# Mutating a nanobody against HypA

## The starting design

The target is the hydrogenase maturation factor HypA from Lentisphaerota, possibly a single domain of the protein. The binder is a 118-residue nanobody (VHH).

Target sequence: MHELALATSLVEQITAVMKYERASKLHSVRISIGRFSGVEKVALKFAFPMAAERTPAAGAKLIVEITDMKLKCRACGKETIAEIPLAKCGKCDSLDVEVVCGRELIIKSMEIE

Starting nanobody: QVQLVETGGGLVQAGGSLRLSCATSGFVSNILVIGWYRQAPGKERELVASIILGTNTNYADSVKGRFTISRDNAKNTISLEMNSLKPDDTAVYYCNILIFKGGVTHNWGQGTQVTVSS

Backbone model:
């Protein structure tokens, strides 16, 4: 259910890009998801064909990459990789951190016709 | 909400060059398309150059080989380098980003005037 909603949102984004490109067919799409996002890769890959049916994205291959959550500490200035699903500096334990990447689902590339 | 501010417009003689810049307000995630548009008096707004998904660049036929779009993520800026300018390039230039945030939305700057004299 969660992954079906994500797949629907992904197809919305894909379709918007395809319109901009005047593309008629999507062969594949590469996305990244965060390690701590709670998104199950296998479930998302299963849900994607369902969401894409009767859209220009129908039949496309979904390629899923996992990314680490990178943090930039505003207190000590260091960058660390989050080891737990908590945005806390891995060096000084400050909660005053910026999530630099690895939080959101991102389209990395699309192979279109 | 994302604010875009264009700079670098002005008056230039034909054959000259300008560099437009577009500053984004803070970090913007999940950008689908970055684009520069222009609108000449009495004409409709037209796409000049775009970056799609951070990698695929496109240009209008009228500017190919003369204009270059680029993005500097470290500075949160989008640039349009314009070389070999012609009077027909005279227009208000706008930057635009297409983002996904609860839906797909266009975000526009206020525009900067470019005037090319003969």
């Amino acid at each position: 259910m969660h992954e079906l909603a994500l797949a629907t949102s992904l197809v919305e984004q894909i379709t918007a890009v395809m319109k901009y490109e005047r593309a008629s067919k999507l062969h594949s799409v590469r996305i990244s998801i965060g390690r701590f996002s709670g998104v199950e890769k296998v479930a998302l890959k299963f849900a994607f064909p369902m969401a894409a049916e009767r859209t220009p994205a129908a039949g496309a291959k979904l390629i899923v990459e996992i990314t680490d959550m990178k943090l930039k500490c505003r207190a000590c200035g260091k960058e660390t990789i989050a080891e737990i699903p908590l945005a806390k500096c891995g060096k000084c334990d400050s909660l005053d951190v910026e999530v630099v990447c690895g939080r959101e689902l991102i389209i990395k590339s699309m192979e279109i016709e | 909400q994302v604010q875009l501010v264009e700079t670098g417009g002005g008056l230039v003689q034909a054959g000259g060059s300008l560099r437009l810049s577009c500053a984004t307000s803070g970090f913007v995630s999940n950008i689908l398309v970055i684009g520069w548009y222009r609108q000449a008096p009495g004409k409709e707004r037209e796409l000049v150059a775009s970056i799609i998904l951070g990698t695929n660049t496109n240009y209008a036929d009228s500017v190919k080989g003369r204009f270059t779009i680029s993005r500097d993520n470290a500075k949160n800026t989008i640039s349009l380098e314009m070389n070999s300018l012609k009077p027909d390039d005279t227009a208000v230039y706008y930057c635009n980003i297409l983002i996904f945030k609860g839906g797909v939305t266009h975000n526009w700057g206020q525009g900067t005037q470019v005037t090319v004299s003969s």

Residues are numbered sequentially along each chain, not by an antibody scheme. All structures and binding effects here are model predictions, and nothing has been measured.

The nanobody sits against a target helix and a neighboring strand. In CDR1, N30 hydrogen-bonds to target Q13, L32 packs on target Q13 and V17, and V33 rests on target Y20. The framework also meets that tyrosine, through a hydrogen bond from Y37 and packing from L47. In CDR2, I52 lies against target E21, while L53 covers target strand residues I107, S109 and M110. From CDR3, F100 contacts target Q13 and V104 contacts target A16.

Each variant adds one mutation to the current lead, which is initially this design.

## V104W

Against the target, the V104W form is predicted to perform far worse than the current lead. In CDR3, V104 rests on target A16, whereas the tryptophan variant has no reliable pose. An indole is probably too bulky for a spot so close to the helix.

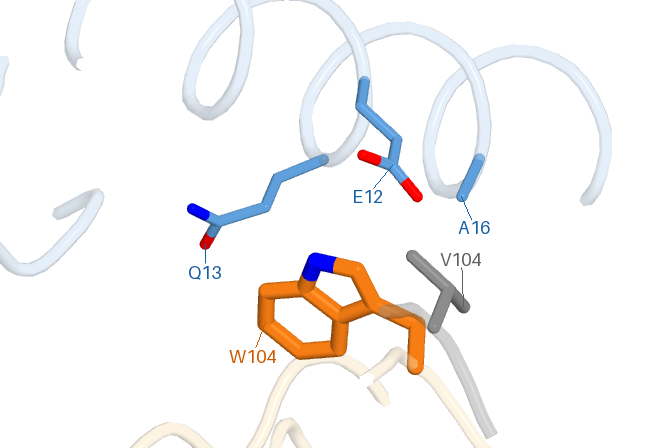
V104W laid onto the earlier design's pose near target E12, Q13 and A16, with the old side chain gray, the new one orange and target residues blue. Dashes in these pictures mark polar contacts in a single prediction; the text goes by what most predictions agree on, which may be fewer bonds.

## L32G

Built from the current lead, the L32G variant is modelled as a much weaker binder. L32 in CDR1 covers target Q13 and V17, and with glycine the model cannot place the nanobody with confidence. Removing the side chain likely uncovers that patch and loosens the loop.

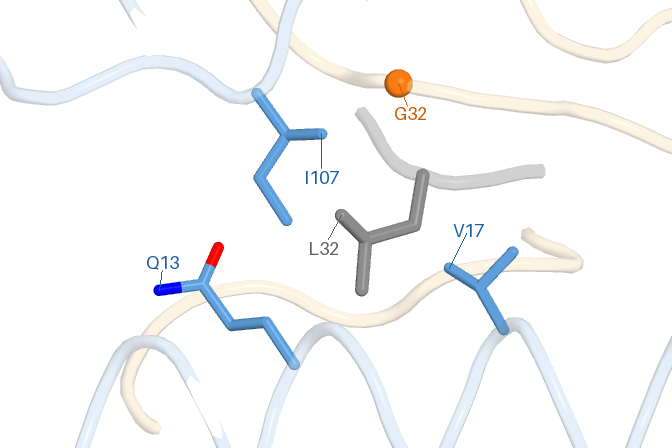
L32G laid onto the earlier design's pose, with target Q13, V17 and I107.

## L53Y

L53Y seems to hurt predicted binding. The CDR2 leucine lies across target I107, S109 and M110, but no dependable pose emerges with tyrosine. This largely nonpolar stretch of strand may suit a compact aliphatic group better than a long ring with a polar tip.

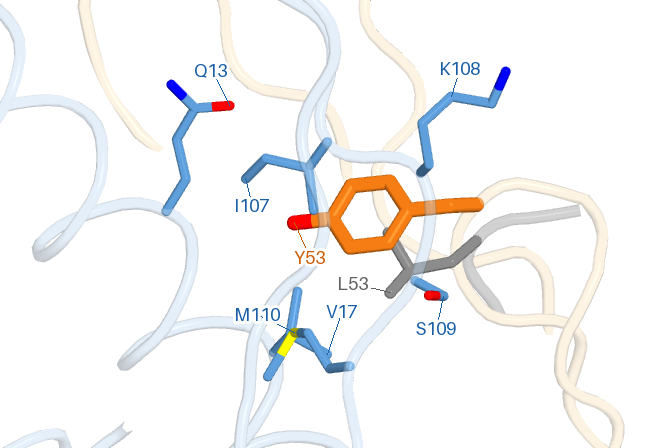
L53Y beside target Q13, V17 and I107 through M110.

## N30V

The N30V form is computed to do worse than the current lead. N30 in CDR1 hydrogen-bonds to target Q13, which a valine side chain cannot do. That loss could explain the result, although the variant's pose is too uncertain to confirm it.

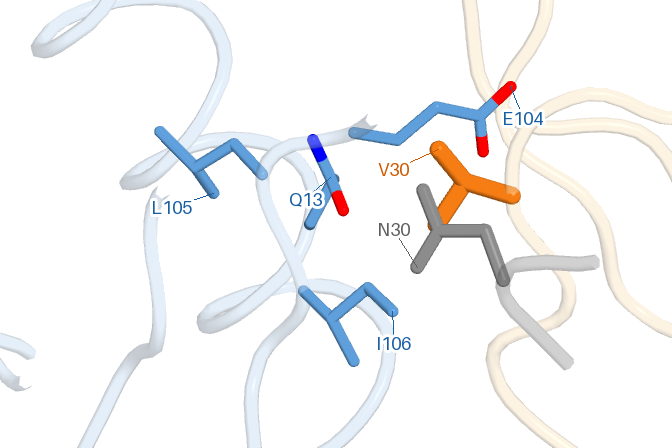
N30V with target Q13, E104, L105 and I106.

## F100N

The F100N variant is expected to bind far more weakly than the current lead. The CDR3 phenylalanine packs on target Q13, and with asparagine the binding geometry is unresolved. A small amide presumably cannot replace the broad face that a ring offers the glutamine.

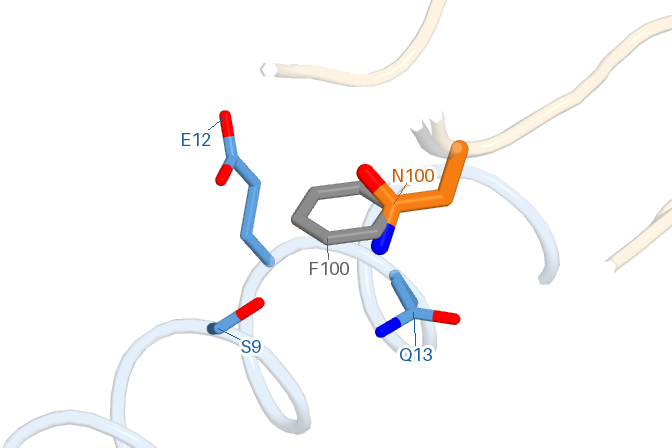
F100N near target S9, E12 and Q13.

## H106E

H106E seems to help binding in the model. Neither histidine nor glutamate at this CDR3 position touches the target consistently, so the contacts do not explain the gain. An effect on charge or loop shape is possible. H106E is carried forward into the current lead.

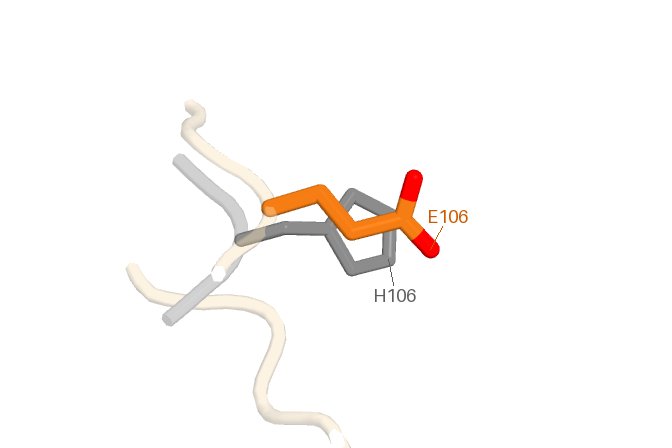
H106E, with no target residue close enough to be drawn.

## V33S

With V33S, predicted performance falls far below the current lead. V33 in CDR1 packs on target Y20, while the serine variant settles into no clear pose. Serine is smaller and polar, so it probably deprives the tyrosine ring of a nonpolar neighbor.

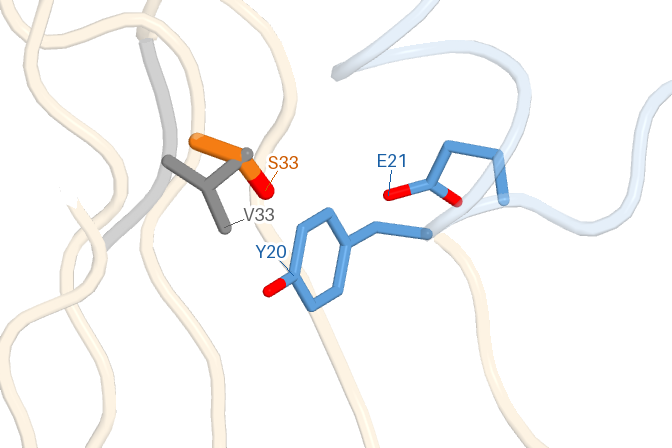
V33S beside target Y20 and E21.

## L53D

The L53D variant is modelled as a weaker binder than the current lead. Aspartate gives up the leucine's packing on target I107, S109 and M110 for a salt bridge with target K108. Elsewhere, the nanobody's G35 backbone and Y37 gain contacts with target Y20, and its S50 hydrogen-bonds to target E21, while its V104 leaves target E12.

An exposed ion pair competes with water and may not repay the lost packing. Together with L53Y, this suggests that the strand prefers an aliphatic partner here.

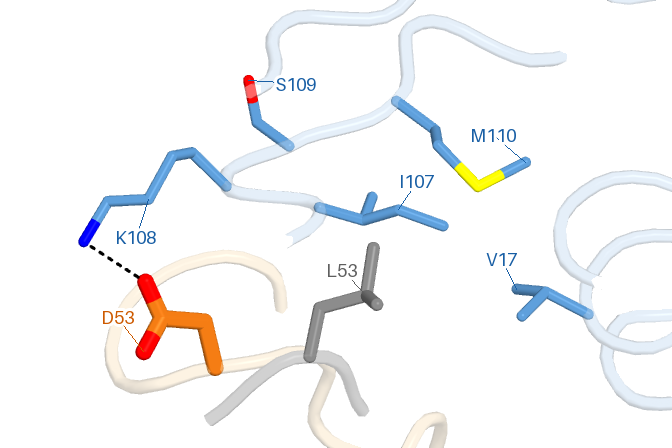
L53D with target V17 and I107 through M110.

## V104G

V104G appears to hurt predicted binding badly. In the current lead, V104 packs on target E12 and A16, and its backbone hydrogen-bonds to that glutamate. The glycine variant yields no trustworthy pose. Since tryptophan also fares poorly, the position seems to need a modest side chain that reaches the helix without crowding it.

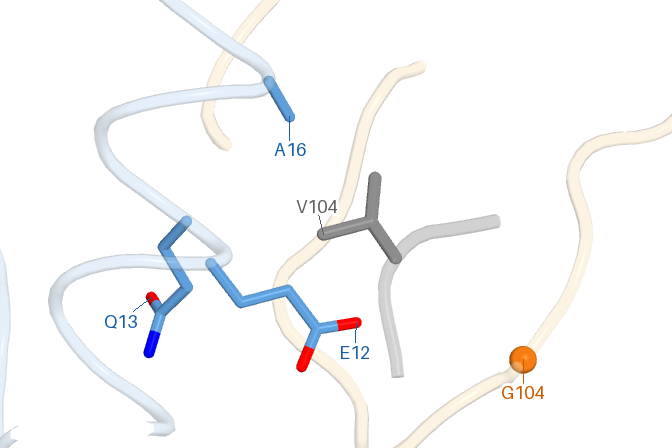
V104G laid onto the earlier design's pose, with target E12, Q13 and A16.

## N56Q

Against the target, the N56Q form is predicted to perform far better than the current lead. N56 in CDR2 has no lasting target contact, but glutamine packs on target S109 and hydrogen-bonds to the backbone of target M110. The nanobody also gains packing from V33 to target V17, along with a G35 backbone hydrogen bond and Y37 packing to target Y20.

One extra methylene apparently brings the amide within reach of the strand's backbone, which may steady the whole interface. N56Q joins H106E in the current lead.

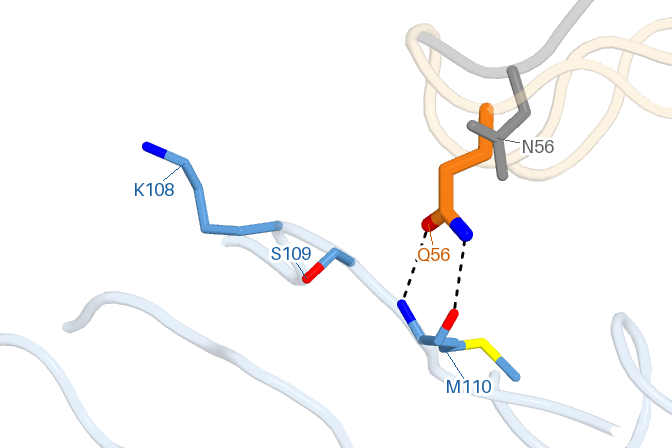
N56Q beside target K108, S109 and M110.

## N96T

The N96T variant is computed to be a stronger binder than the current lead. At this position at the base of CDR3, both asparagine and threonine hydrogen-bond to target Y20 and pack against it. The differences lie nearby: the nanobody's Y37 gains a hydrogen bond to the backbone of target Y20, its L47 reaches target E21, and its L98 shifts from target Y20 to V17.

Threonine is β-branched and suits a strand, so it may keep the polar contact while letting its neighbors fit better. The current lead now carries H106E, N56Q and N96T.

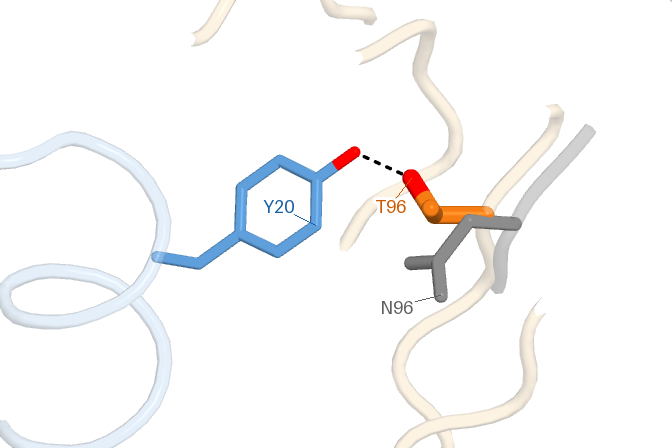
N96T next to target Y20.

## F100Y

F100Y seems not to matter for predicted binding. Tyrosine keeps the packing on target Q13 and adds a hydrogen bond to target S9, which may merely replace one with water. Set beside F100N, this points to the ring as the useful feature. The current lead keeps F100.

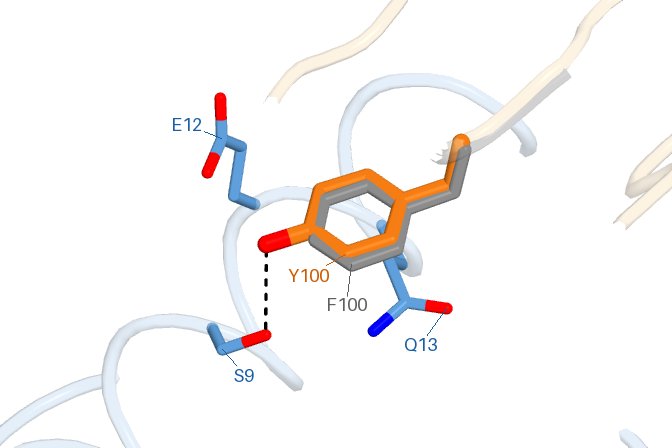
F100Y with target S9, E12 and Q13.

## L32K

The L32K form does worse than the current lead in the prediction. Lysine hydrogen-bonds to target Q13 but loses the leucine's packing on target Q13 and V17. In CDR3, L98 picks up target Y20, and F100 replaces V104 against target E12. As with glycine, the likely cost is lost nonpolar cover on the helix.

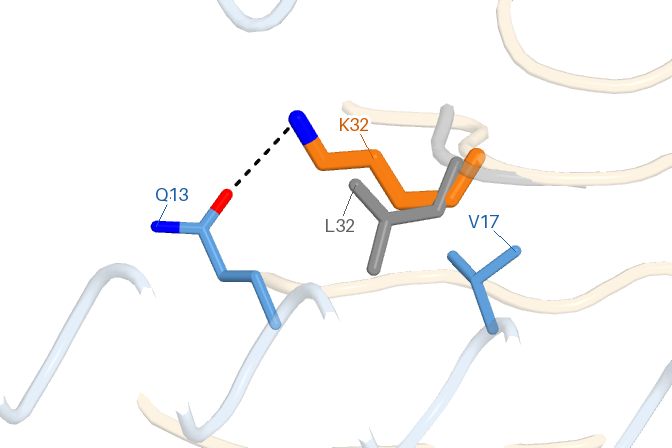
L32K near target Q13 and V17.

## L32V

The L32V variant is expected to bind much more weakly than the current lead. Valine still packs on target Q13 and V17, and the CDR3 contacts shift just as they do with lysine. The contacts alone do not explain so large a drop. Taken together, glycine, lysine and valine suggest that the site needs both the reach and the nonpolar tip of leucine.

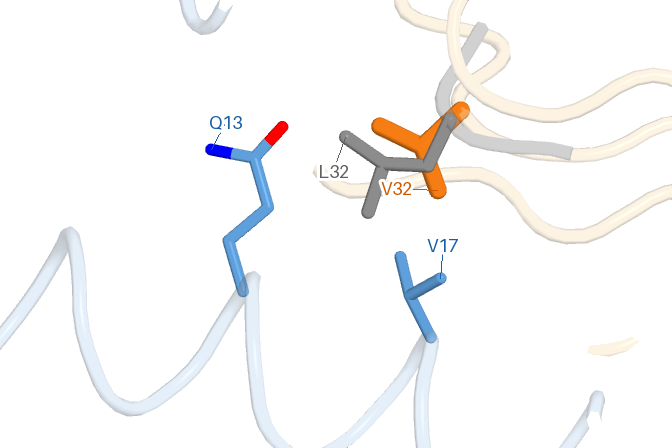
L32V near target Q13 and V17.

## T96M

T96M appears to hurt binding in the model. Methionine packs on target Y20 but loses the hydrogen bond that threonine and asparagine both make. The nanobody's L98 and E106 gain contacts with this tyrosine, while its V33 and Y37 stop packing there and its G35 backbone loses a hydrogen bond. The longer side chain probably nudges the ring out of its usual seat.

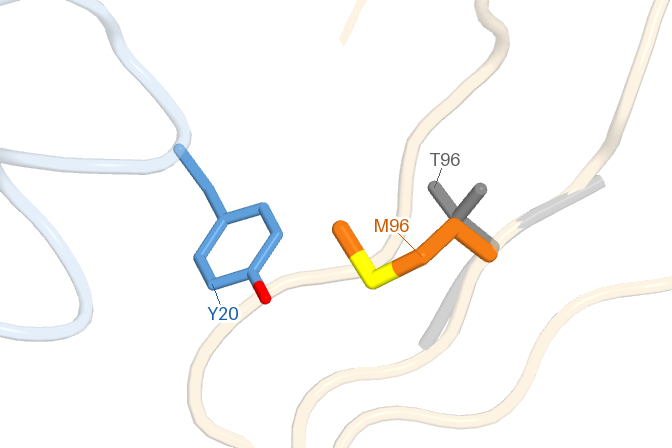
T96M next to target Y20.

## G103P

The G103P form is predicted to perform on a par with the current lead. Glycine and proline at this CDR3 position both only graze target E12, though the neighboring V104 gains packing on target Q13. The loop seems to tolerate stiffening here without profiting from it, and G103 stays.

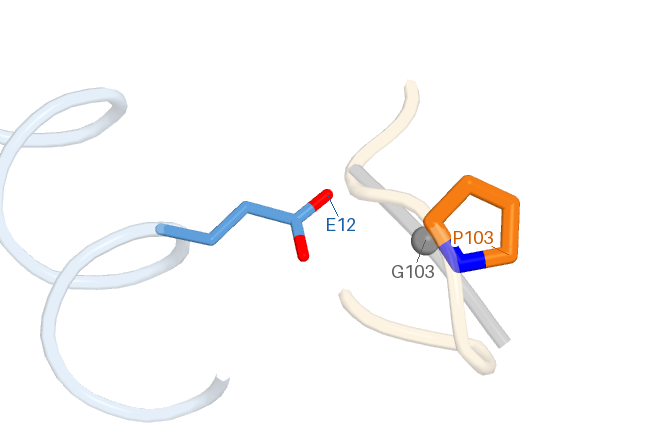
G103P near target E12.

## I52S

The I52S variant is modelled as a far weaker binder than the current lead. In CDR2, serine trades the isoleucine's packing on target E21 for a hydrogen bond. The nanobody's L53, L98 and V104 gain contacts along the helix, but its V33 leaves target V17, and its G35 and Y37 lose hydrogen bonds to target Y20.

Glutamate has a nonpolar stem as well as a charged tip. Isoleucine's bulk against that stem may help keep the surrounding contacts aligned.

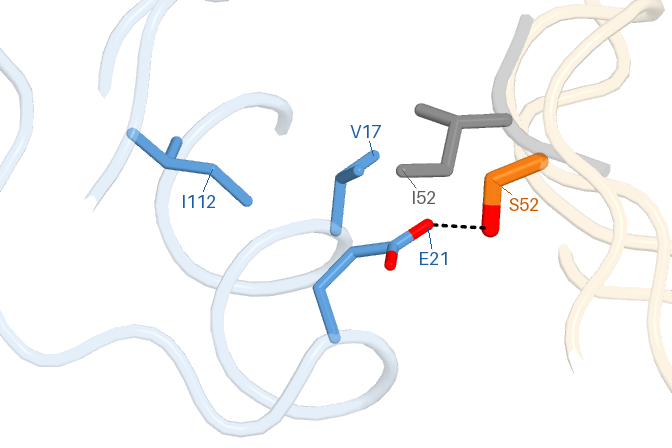
I52S with target V17, E21 and I112.

## G35L

G35L seems very harmful to predicted binding. At the end of CDR1, the glycine backbone hydrogen-bonds to target Y20, whereas leucine packs on it instead. The tyrosine loses packing from the nanobody's V33 and L47 and a hydrogen bond from T96, while gaining contacts with L98 and E106. Glycine probably leaves room for the ring, and leucine fills that space.

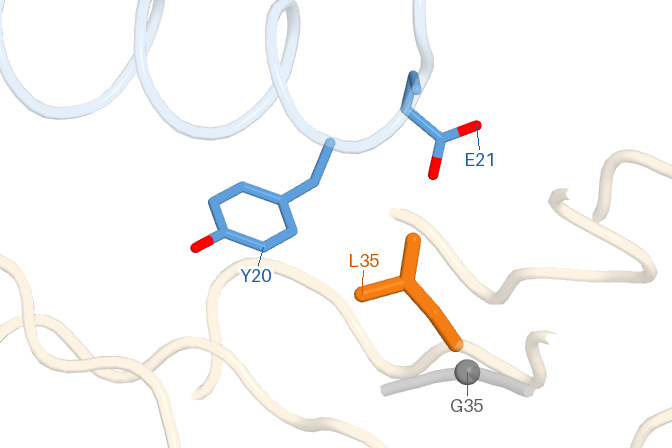
G35L beside target Y20 and E21.

## The resulting design

The best design carries H106E, N56Q and N96T. It is predicted to bind far better than the start, and its interface is modelled with confidence.

Final nanobody: QVQLVETGGGLVQAGGSLRLSCATSGFVSNILVIGWYRQAPGKERELVASIILGTQTNYADSVKGRFTISRDNAKNTISLEMNSLKPDDTAVYYCTILIFKGGVTENWGQGTQVTVSS

Target Y20 is surrounded by the nanobody's V33, G35, Y37, L47 and T96. Target E21 takes hydrogen bonds from the nanobody's S50 and N58, and target R22 bonds to its Y37 and R45 backbone. The starting hydrogen bond from N30 is no longer among the contacts.

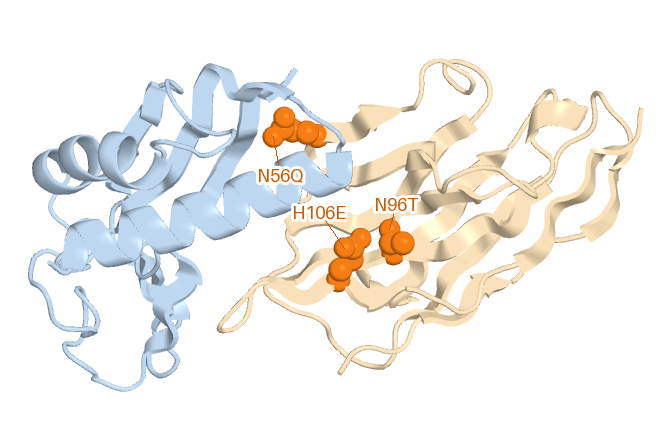
The whole final complex, with the target pale blue, the nanobody pale orange and the side chains that differ from the start as orange spheres.

## What this target wants from a binder

The predictions favor a snug pocket for target Y20, with nonpolar V33 beside the ring, glycine at binder position 35 to leave room, and a small hydrogen-bonding residue at 96, where threonine does best.

Along the rest of the helix, they favor well-sized nonpolar side chains: L32 on target Q13 and V17, I52 on target E21, V104 on target E12 and A16, and an aromatic ring at binder position 100 on target Q13. On the strand, they favor L53 for packing and Q56 for reaching the backbone of target M110. Glutamate at binder position 106 and asparagine over valine at 30 are also preferred, though neither has a steady contact in the final complex.

The changes to avoid are shrinking the packing residues, adding bulk at binder positions 35, 53, 96 or 104, and trading packing for a single hydrogen bond or salt bridge. In these predictions, the polar contact that pays off is added while the existing packing stays in place.